The target is a methyltransferase type 12 domain protein from Alteromonas sp., with the sequence: MVHKVDFFQGDACNLKPHFSGYDLILAANLIDRLYSPAQFLKQVHERINPGGLLVIASPYTWLAEHTRREEWIGGFSKDGENYTTLDGLQDILGAHFDRVGAPRELPFVIRETRRKFQHSLSEVSVWRRR

The starting design is a 90-residue minibinder: DNPIKILLILAIDAPGRVMVPIRIRSKKRIKSIVVVYRVEEDDDEVTLIIDLTINDKEATFRLRLRDGEERSLRAKVDEDIEVEIVAFRA

Here is the predicted structure of the unmutated complex.
């Protein structure tokens, strides 16, 4: 039986060191598709120049097929309160980033059929590396 | 004299886990970036067709990936803007 295939080279959780020195990293529709969002988020400051920006846009759609539940960074209860993905982002990124302004919502609508629409919201947060 | 470096990372819906870091280095201000992609599947191959527009300058990239492969392409979108697209399929 083949064990789980771990592809460390070339995925966003394990980008090679030369992926560094950026003034801007945009992670759109990415963090809820990673098997270890925290691993990506804890290391990303090393890839951004001081004063540079990290922009995260995501609908925060956590699915076990993409991310095991123990790897989710939000969308659960903590100490009797909702612990949102934005809370999780703040707790992880706050070590090396300051949030720039308030998060914004970006609605999008997908027309599937003439009478069926899907309406989703992405939250956009901007983080400046200290 | 201070090039701007931008990294876009895409997760693409295709067989396997396909991740596409797009590295952009520019000597001039970048006003807009538009990425449109489509996927063609044939047996154990995935072909990514990526249309990239930066400041109204267009480039199209075609990358073929079998399971476990990595491919990269470099191009100048114009004299001042260089792009490297890297695609990984797990």
């Amino acid at each position: 039986m083949v064990h789980k295939v771990d592809f460390f080279q070339g995925d966003a959780c394990n980008l090679k060191p030369h992926f560094s020195g950026y003034d801007l990293i945009l992670a759109a529709n990415l963090i809820d598709r990673l098997y270890s969002p925290a691993q990506f988020l804890k290391q990303v400051h090393e890839r951004i120049n001081p004063g540079g920006l990290l922009v995260i846009a995501s609908p925060y759609t956590w699915l076990a097929e993409h991310t095991r539940r123990e790897e989710w960074i939000g969308g659960f209860s903590k100490d009797g309160e909702n612990y949102t993905t934005l809370d999780g982002l703040q707790d992880i990124l706050g070590a090396h980033f300051d949030r720039v302004g308030a998060p914004r919502e970006l609605p999008f609508v997908i027309r599937e059929t003439r009478r069926k629409f899907q309406h989703s919201l992405s939250e956009v947060s901007v983080w400046r590396r200290r | 004299d201070n090039p701007i470096k931008i990294l876009l990372i895409l997760a693409i819906d295709a067989p396997g886990r396909v991740m596409v870091p797009i590295r952009i280095r520019s000597k001039k201000r970048i006003k807009s970036i538009v990425v449109v992609y489509r996927v063609e599947e044939d047996d154990d191959e995935v072909t990514l067709i990526i249309d990239l527009t930066i400041n109204d300058k267009e480039a199209t990239f075609r990358l073929r990936l079998r399971d476990g492969e990595e491919r990269s392409l470099r191009a100048k979108v114009d004299e001042d803007i260089e792009v490297e697209i890297v695609a990984f399929r797990a």

The site centres on a target strand containing Leu24, Ile25 and Leu26. The binder's first strand pairs with it through backbone hydrogen bonds and adds hydrophobic side chains, while binder Asp13 forms a salt bridge with target Arg33. All structures and effects of substitutions described here are computational predictions rather than measurements. Each mutant is made from, and compared with, the best design so far, called the reference.

## Phe88Tyr

Binder Phe88, on the last strand, rests against target Gln9 and Gly10. Replacing it with tyrosine gives a predicted gain, and the mutant becomes the reference. Tyr88 touches target Phe8, Gly10 and Asp11, and binder Glu70 gains hydrogen bonds to the nearby target backbone. A ring with a hydroxyl may better suit this partly polar patch.

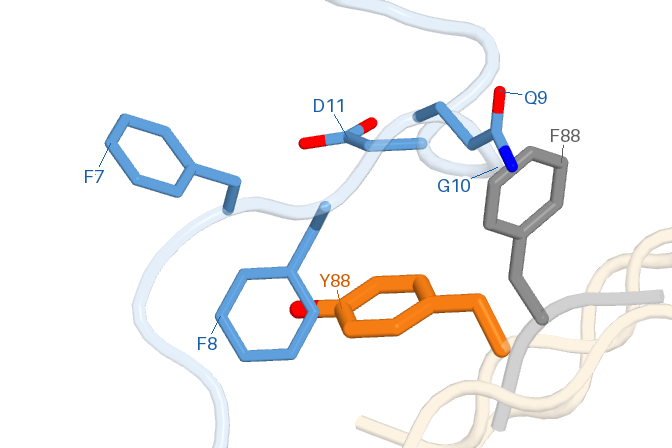
Phe88Tyr, with the old side chain gray, the new one orange and target residues Phe7 to Asp11 blue. These views use one predicted model apiece and draw its polar contacts as dashes; only those that persist from model to model count as bonds in the text.

## Glu70Arg and Tyr88His

Binder Glu70, on strand seven, touches target Phe8 and hydrogen-bonds to the backbone of Gln9 and Gly10, the patch that binder Tyr88 also contacts. Changing both sharply decreases predicted affinity. Arg70 has no lasting contact and His88 retains only target Phe8, so either substitution could contribute.

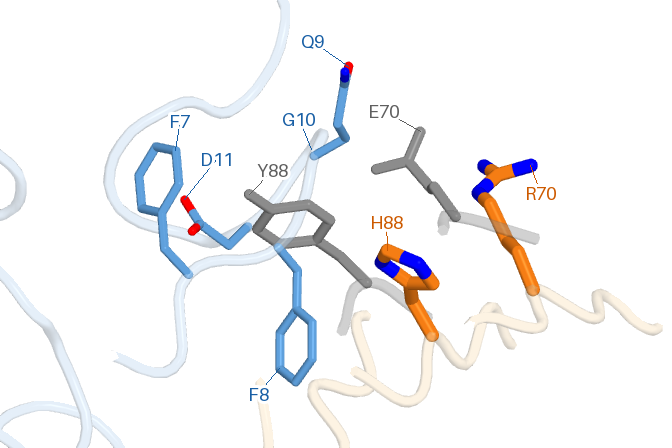
Glu70Arg and Tyr88His beside target residues Phe7 to Asp11.

## Ala11Val and Glu70Arg

This mutant pairs Glu70Arg with a change at first-strand Ala11, which sits against target Leu30 and Arg33. The predicted loss is large. Val11 keeps both neighbours, while Arg70 again gives up the bonds to the target backbone; this pair alone cannot apportion the cost.

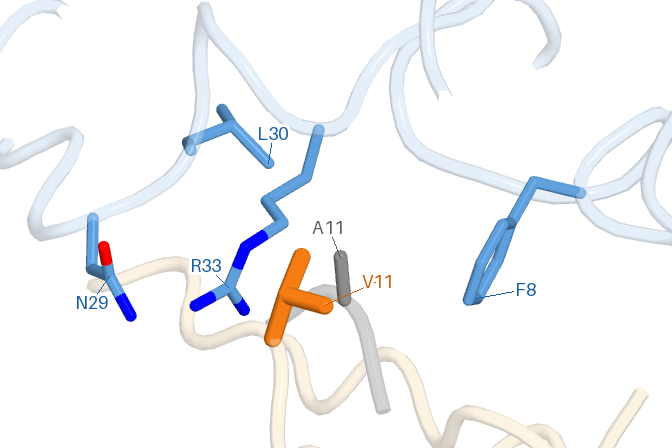
Ala11Val in the double mutant, with target Phe8, Asn29, Leu30 and Arg33.

## Ala11Val

Here only the alanine facing target Leu30 and Arg33 changes. Even alone, valine is predicted to be very harmful. It touches the same residues, but the binder shifts and its Ile9 leaves target Phe40, suggesting too little room for a branched side chain.

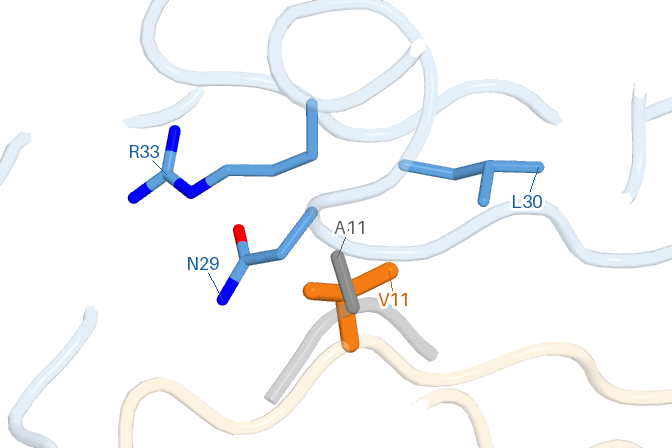
Ala11Val with target Asn29, Leu30 and Arg33.

## Leu8Arg

Binder Leu8 lies against target Leu26, in the middle of the paired strand. With arginine, predicted affinity decreases steeply, and the binder can no longer be placed reliably. A charge is probably poorly tolerated on this hydrophobic surface.

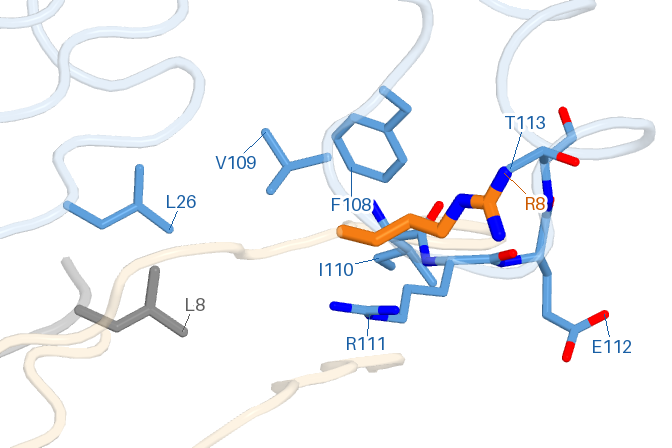
Leu8Arg laid onto the reference pose, with target Leu26 and Phe108 to Thr113.

## Asp13Asn and Tyr88Arg

The binder's loop residue Asp13 pairs with target Arg33, while its Tyr88 meets target Phe8, Gly10 and Asp11. Together the substitutions bring a predicted loss. In a shifted pose, Asn13 only grazes the target and Arg88 hydrogen-bonds to target Gln9. Removing the salt bridge or the aromatic ring could each matter.

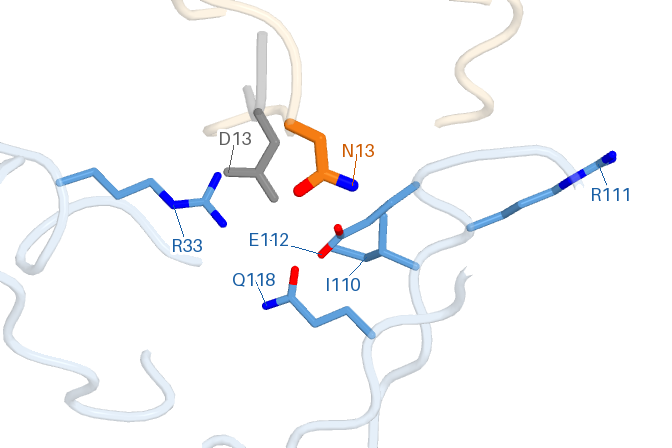
Asp13Asn with target Arg33, Ile110 to Glu112, and Gln118.

## Lys31Arg and Val36Phe

Neither binder Lys31, in a loop, nor Val36, on strand four, touches the target consistently. Changing both is predicted to be harmful. The new residues also lack steady contacts, leaving the result unexplained by the interface.

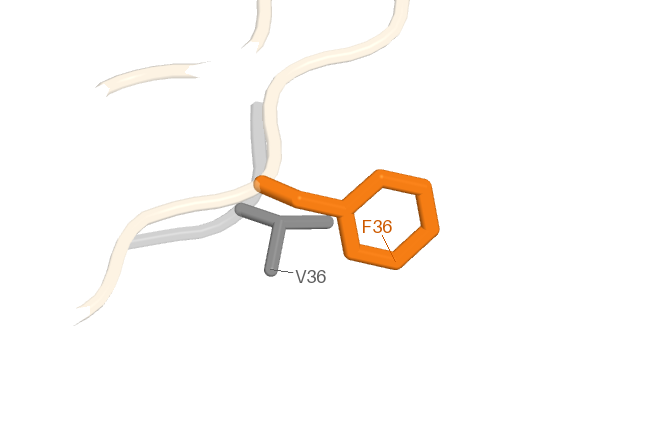
Val36Phe, with no target residue near enough to draw.

## Arg23Glu and Glu70Arg

These substitutions reverse two binder charges: Arg23, on strand three, touches target Phe19 and hydrogen-bonds to Tyr22, while Glu70 bonds to the target backbone. Predicted affinity decreases. Glu23 keeps a bond to target Tyr22 but loses Phe19, and Arg70 approaches target Lys4, which may repel it.

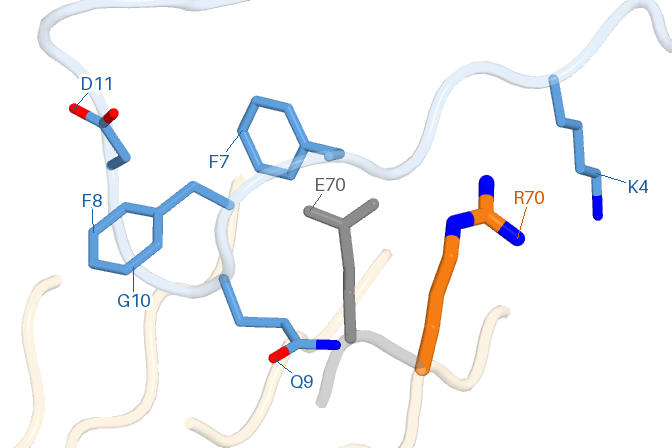
Glu70Arg in the double mutant, with target Lys4 and Phe7 to Asp11.

## Ile6Met

Binder Ile6 contacts target Leu24 across the strand pair. Methionine produces a predicted loss. Its partner is unchanged, so the contacts offer no explanation, although isoleucine's stronger preference for strands may matter.

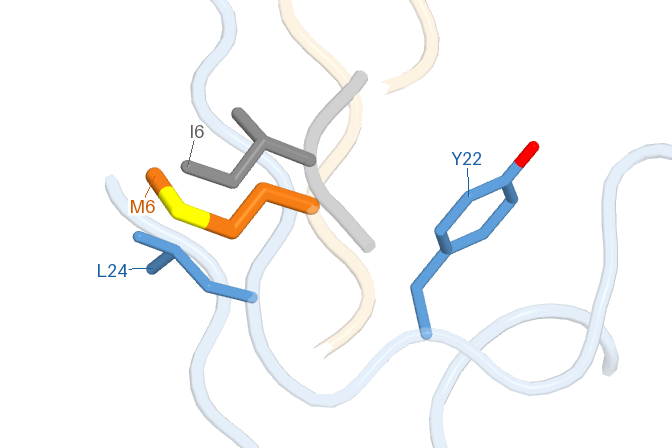
Ile6Met with target Tyr22 and Leu24.

## Glu70Arg

The glutamate bonded to the backbone of target Gln9 and Gly10 now changes alone. The substitution is predicted to be harmful. Arg70 makes no persistent contact, probably because its side chain cannot accept hydrogen bonds as a carboxylate does. The larger loss when Tyr88His accompanies it suggests that histidine adds a cost in this reference.

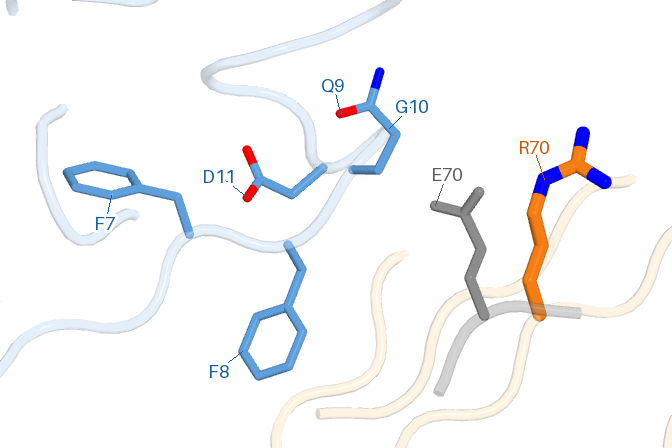
Glu70Arg with target residues Phe7 to Asp11.

## Val86Asn

Binder Val86, on the last strand, touches target Gln9. Asparagine decreases predicted affinity. The binder adopts a different pose with Asn86 disengaged, perhaps because asparagine offers less nonpolar surface and suits strands less well.

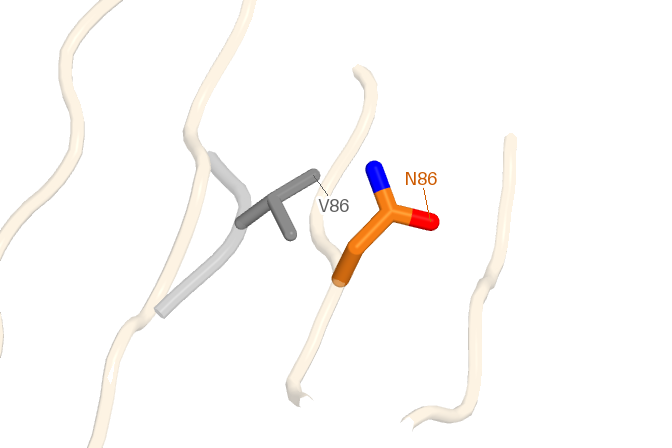
Val86Asn, with the reference binder laid onto the new pose and no target residue near enough to draw.

## Met19Pro and Glu84Asp

Binder Met19, on strand two, lies against target Leu30 and Leu34, whereas Glu84, on the last strand, only brushes target Gln9. The pair yields a large predicted gain, and both substitutions join Tyr88 in the new reference.

Pro19 scarcely reaches target Phe108, and Asp84 hydrogen-bonds to target Tyr22. The pose also shifts: binder Pro21 and Arg23 leave target Phe19, binder Leu10 and the backbone of Ala11 engage target Ala28, and binder Arg17 meets target Phe108. The gain plausibly reflects longer strand pairing and this additional surface, although neither substitution can be credited alone.

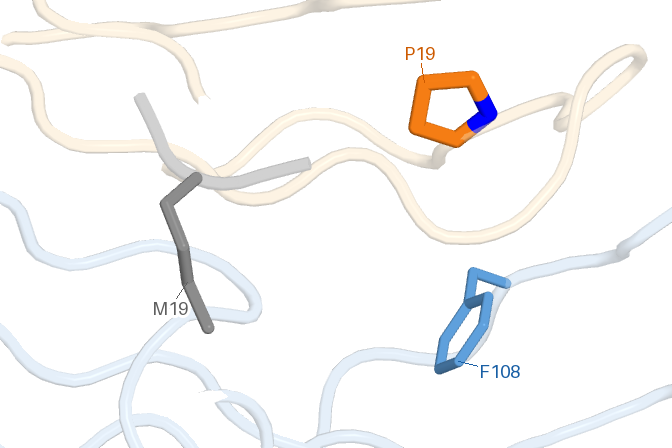
Met19Pro near target Phe108, with the reference binder laid onto the new pose.

## Tyr88His

In the new reference, binder Tyr88 touches target Ala12. Histidine is predicted to be harmless but no improvement, so tyrosine stays. His88 has no regular partner, suggesting that the Ala12 contact is dispensable in this pose.

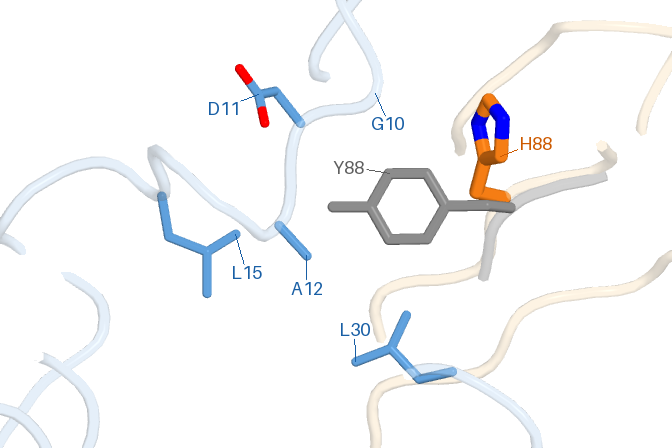
Tyr88His with target Gly10 to Ala12, Leu15 and Leu30.

## Lys5Phe and Tyr37Ile

Binder Lys5 holds one end of the paired strand along target Ser20 to Leu24, and Tyr37, on binder strand four, touches target Ala28. A large predicted loss follows their replacement. The binder sits differently: Phe5 lacks the hydrogen bonds to target Ser20 and Leu24, and Ile37 loses its partner. Either change could undermine the pairing.

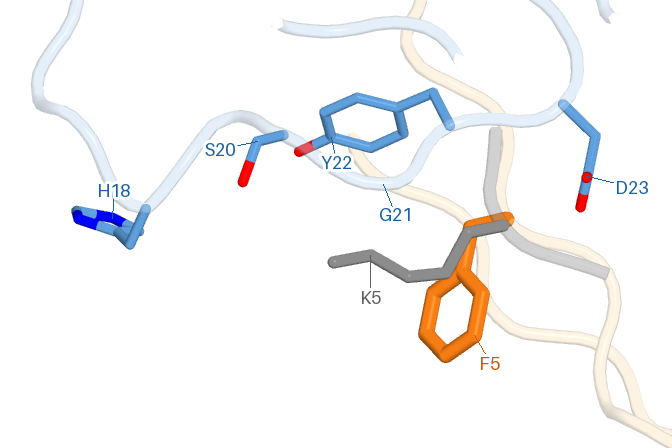
Lys5Phe with target His18 and Ser20 to Asp23.

## Arg17Leu

Binder Arg17, on strand two, lies across target Phe108 and Ile110. Leucine is predicted to be strongly harmful. Leu17 loses these contacts, the pose shifts, and backbone bonds from binder Ala11 to target Ala28 and from binder Val18 to target Val109 disappear. Although hydrophobic, leucine may lack the reach that this surface requires.

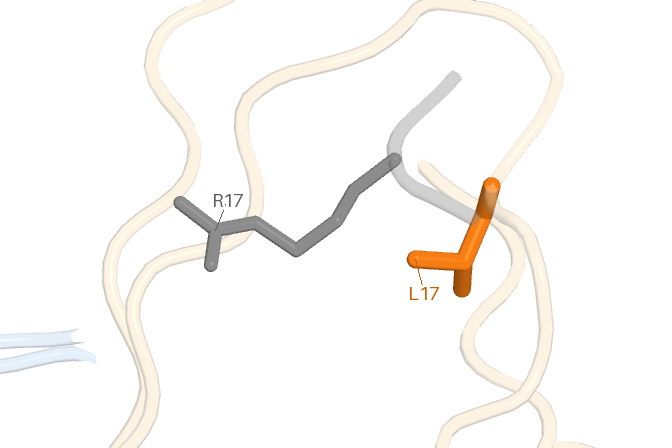
Arg17Leu, with the reference binder laid onto the new pose and no target residue near enough to draw.

## Asp13Glu

Binder Asp13 now hydrogen-bonds to target Asn29 as well as pairing with Arg33. Lengthening it by one methylene greatly decreases predicted affinity. Glu13 keeps the salt bridge, but it and binder Ala11 lose their bonds to target Asn29, and the shifted second strand loses contacts with target Phe108 and Val109. Length appears to matter here even when charge is preserved.

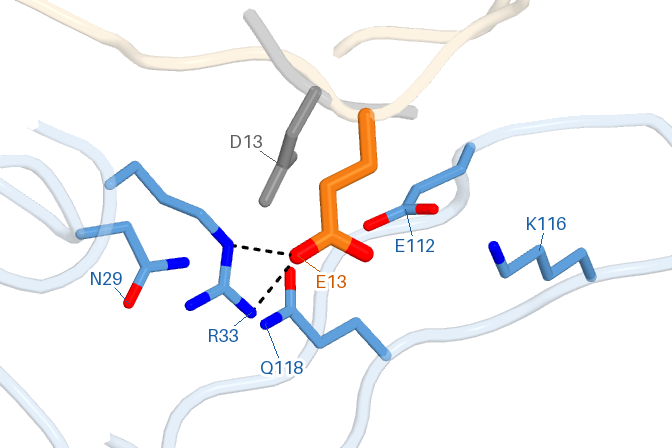
Asp13Glu with target Asn29, Arg33, Glu112, Lys116 and Gln118.

## Tyr88Arg

Arginine replaces the binder tyrosine that touches target Ala12. The result is a large predicted loss. Arg88 meets target Phe8 in a different pose. Since histidine gives up Ala12 without cost, the likelier cause is arginine's charge or length favouring another arrangement.

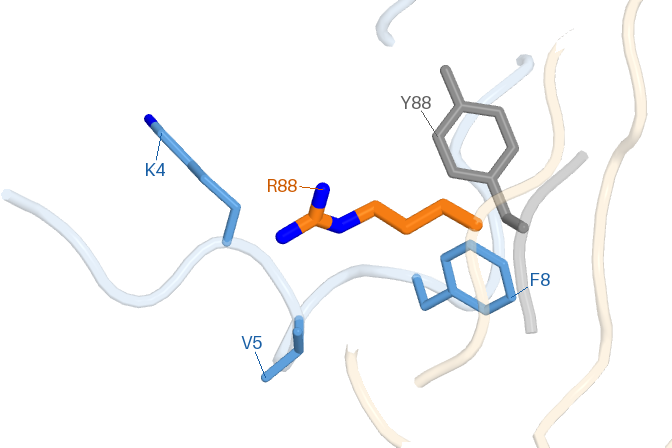
Tyr88Arg with target Lys4, Val5 and Phe8, the reference binder laid onto the new pose.

## The final design and the target's preferences

The best design carries Met19Pro, Glu84Asp and Phe88Tyr, a large predicted gain over the start. Its sequence is: DNPIKILLILAIDAPGRVPVPIRIRSKKRIKSIVVVYRVEEDDDEVTLIIDLTINDKEATFRLRLRDGEERSLRAKVDEDIEVDIVAYRA

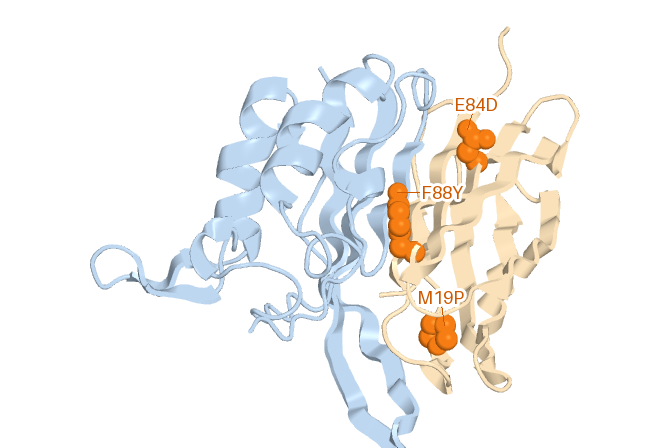
The final complex, with the target pale blue, the binder pale orange and side chains that differ from the start as orange spheres.

The predictions favour a binder strand, residues 5 to 11, hydrogen-bonded along target Asp23 to Asn29. It presents hydrophobic side chains at positions 6 to 10, with isoleucine preferred to methionine at 6, and a small alanine at 11. Just beyond, a short acidic residue at 13 reaches both target Asn29 and Arg33.

The favoured pose, obtained with Pro19 and Asp84 together, also engages a second target strand: the long side chain of binder Arg17 covers target Phe108 and Ile110, while binder Val18 pairs with target Val109. Binder Lys5 and Tyr37, tested only jointly, are best retained, and position 88 accepts tyrosine or histidine in this pose. The predictions disfavour charge at position 8, branching at 11, extra length at 13, leucine at 17 and arginine at 88. Arginine at 70 and asparagine at 86 are also disfavoured, although that evidence comes only from the earlier pose.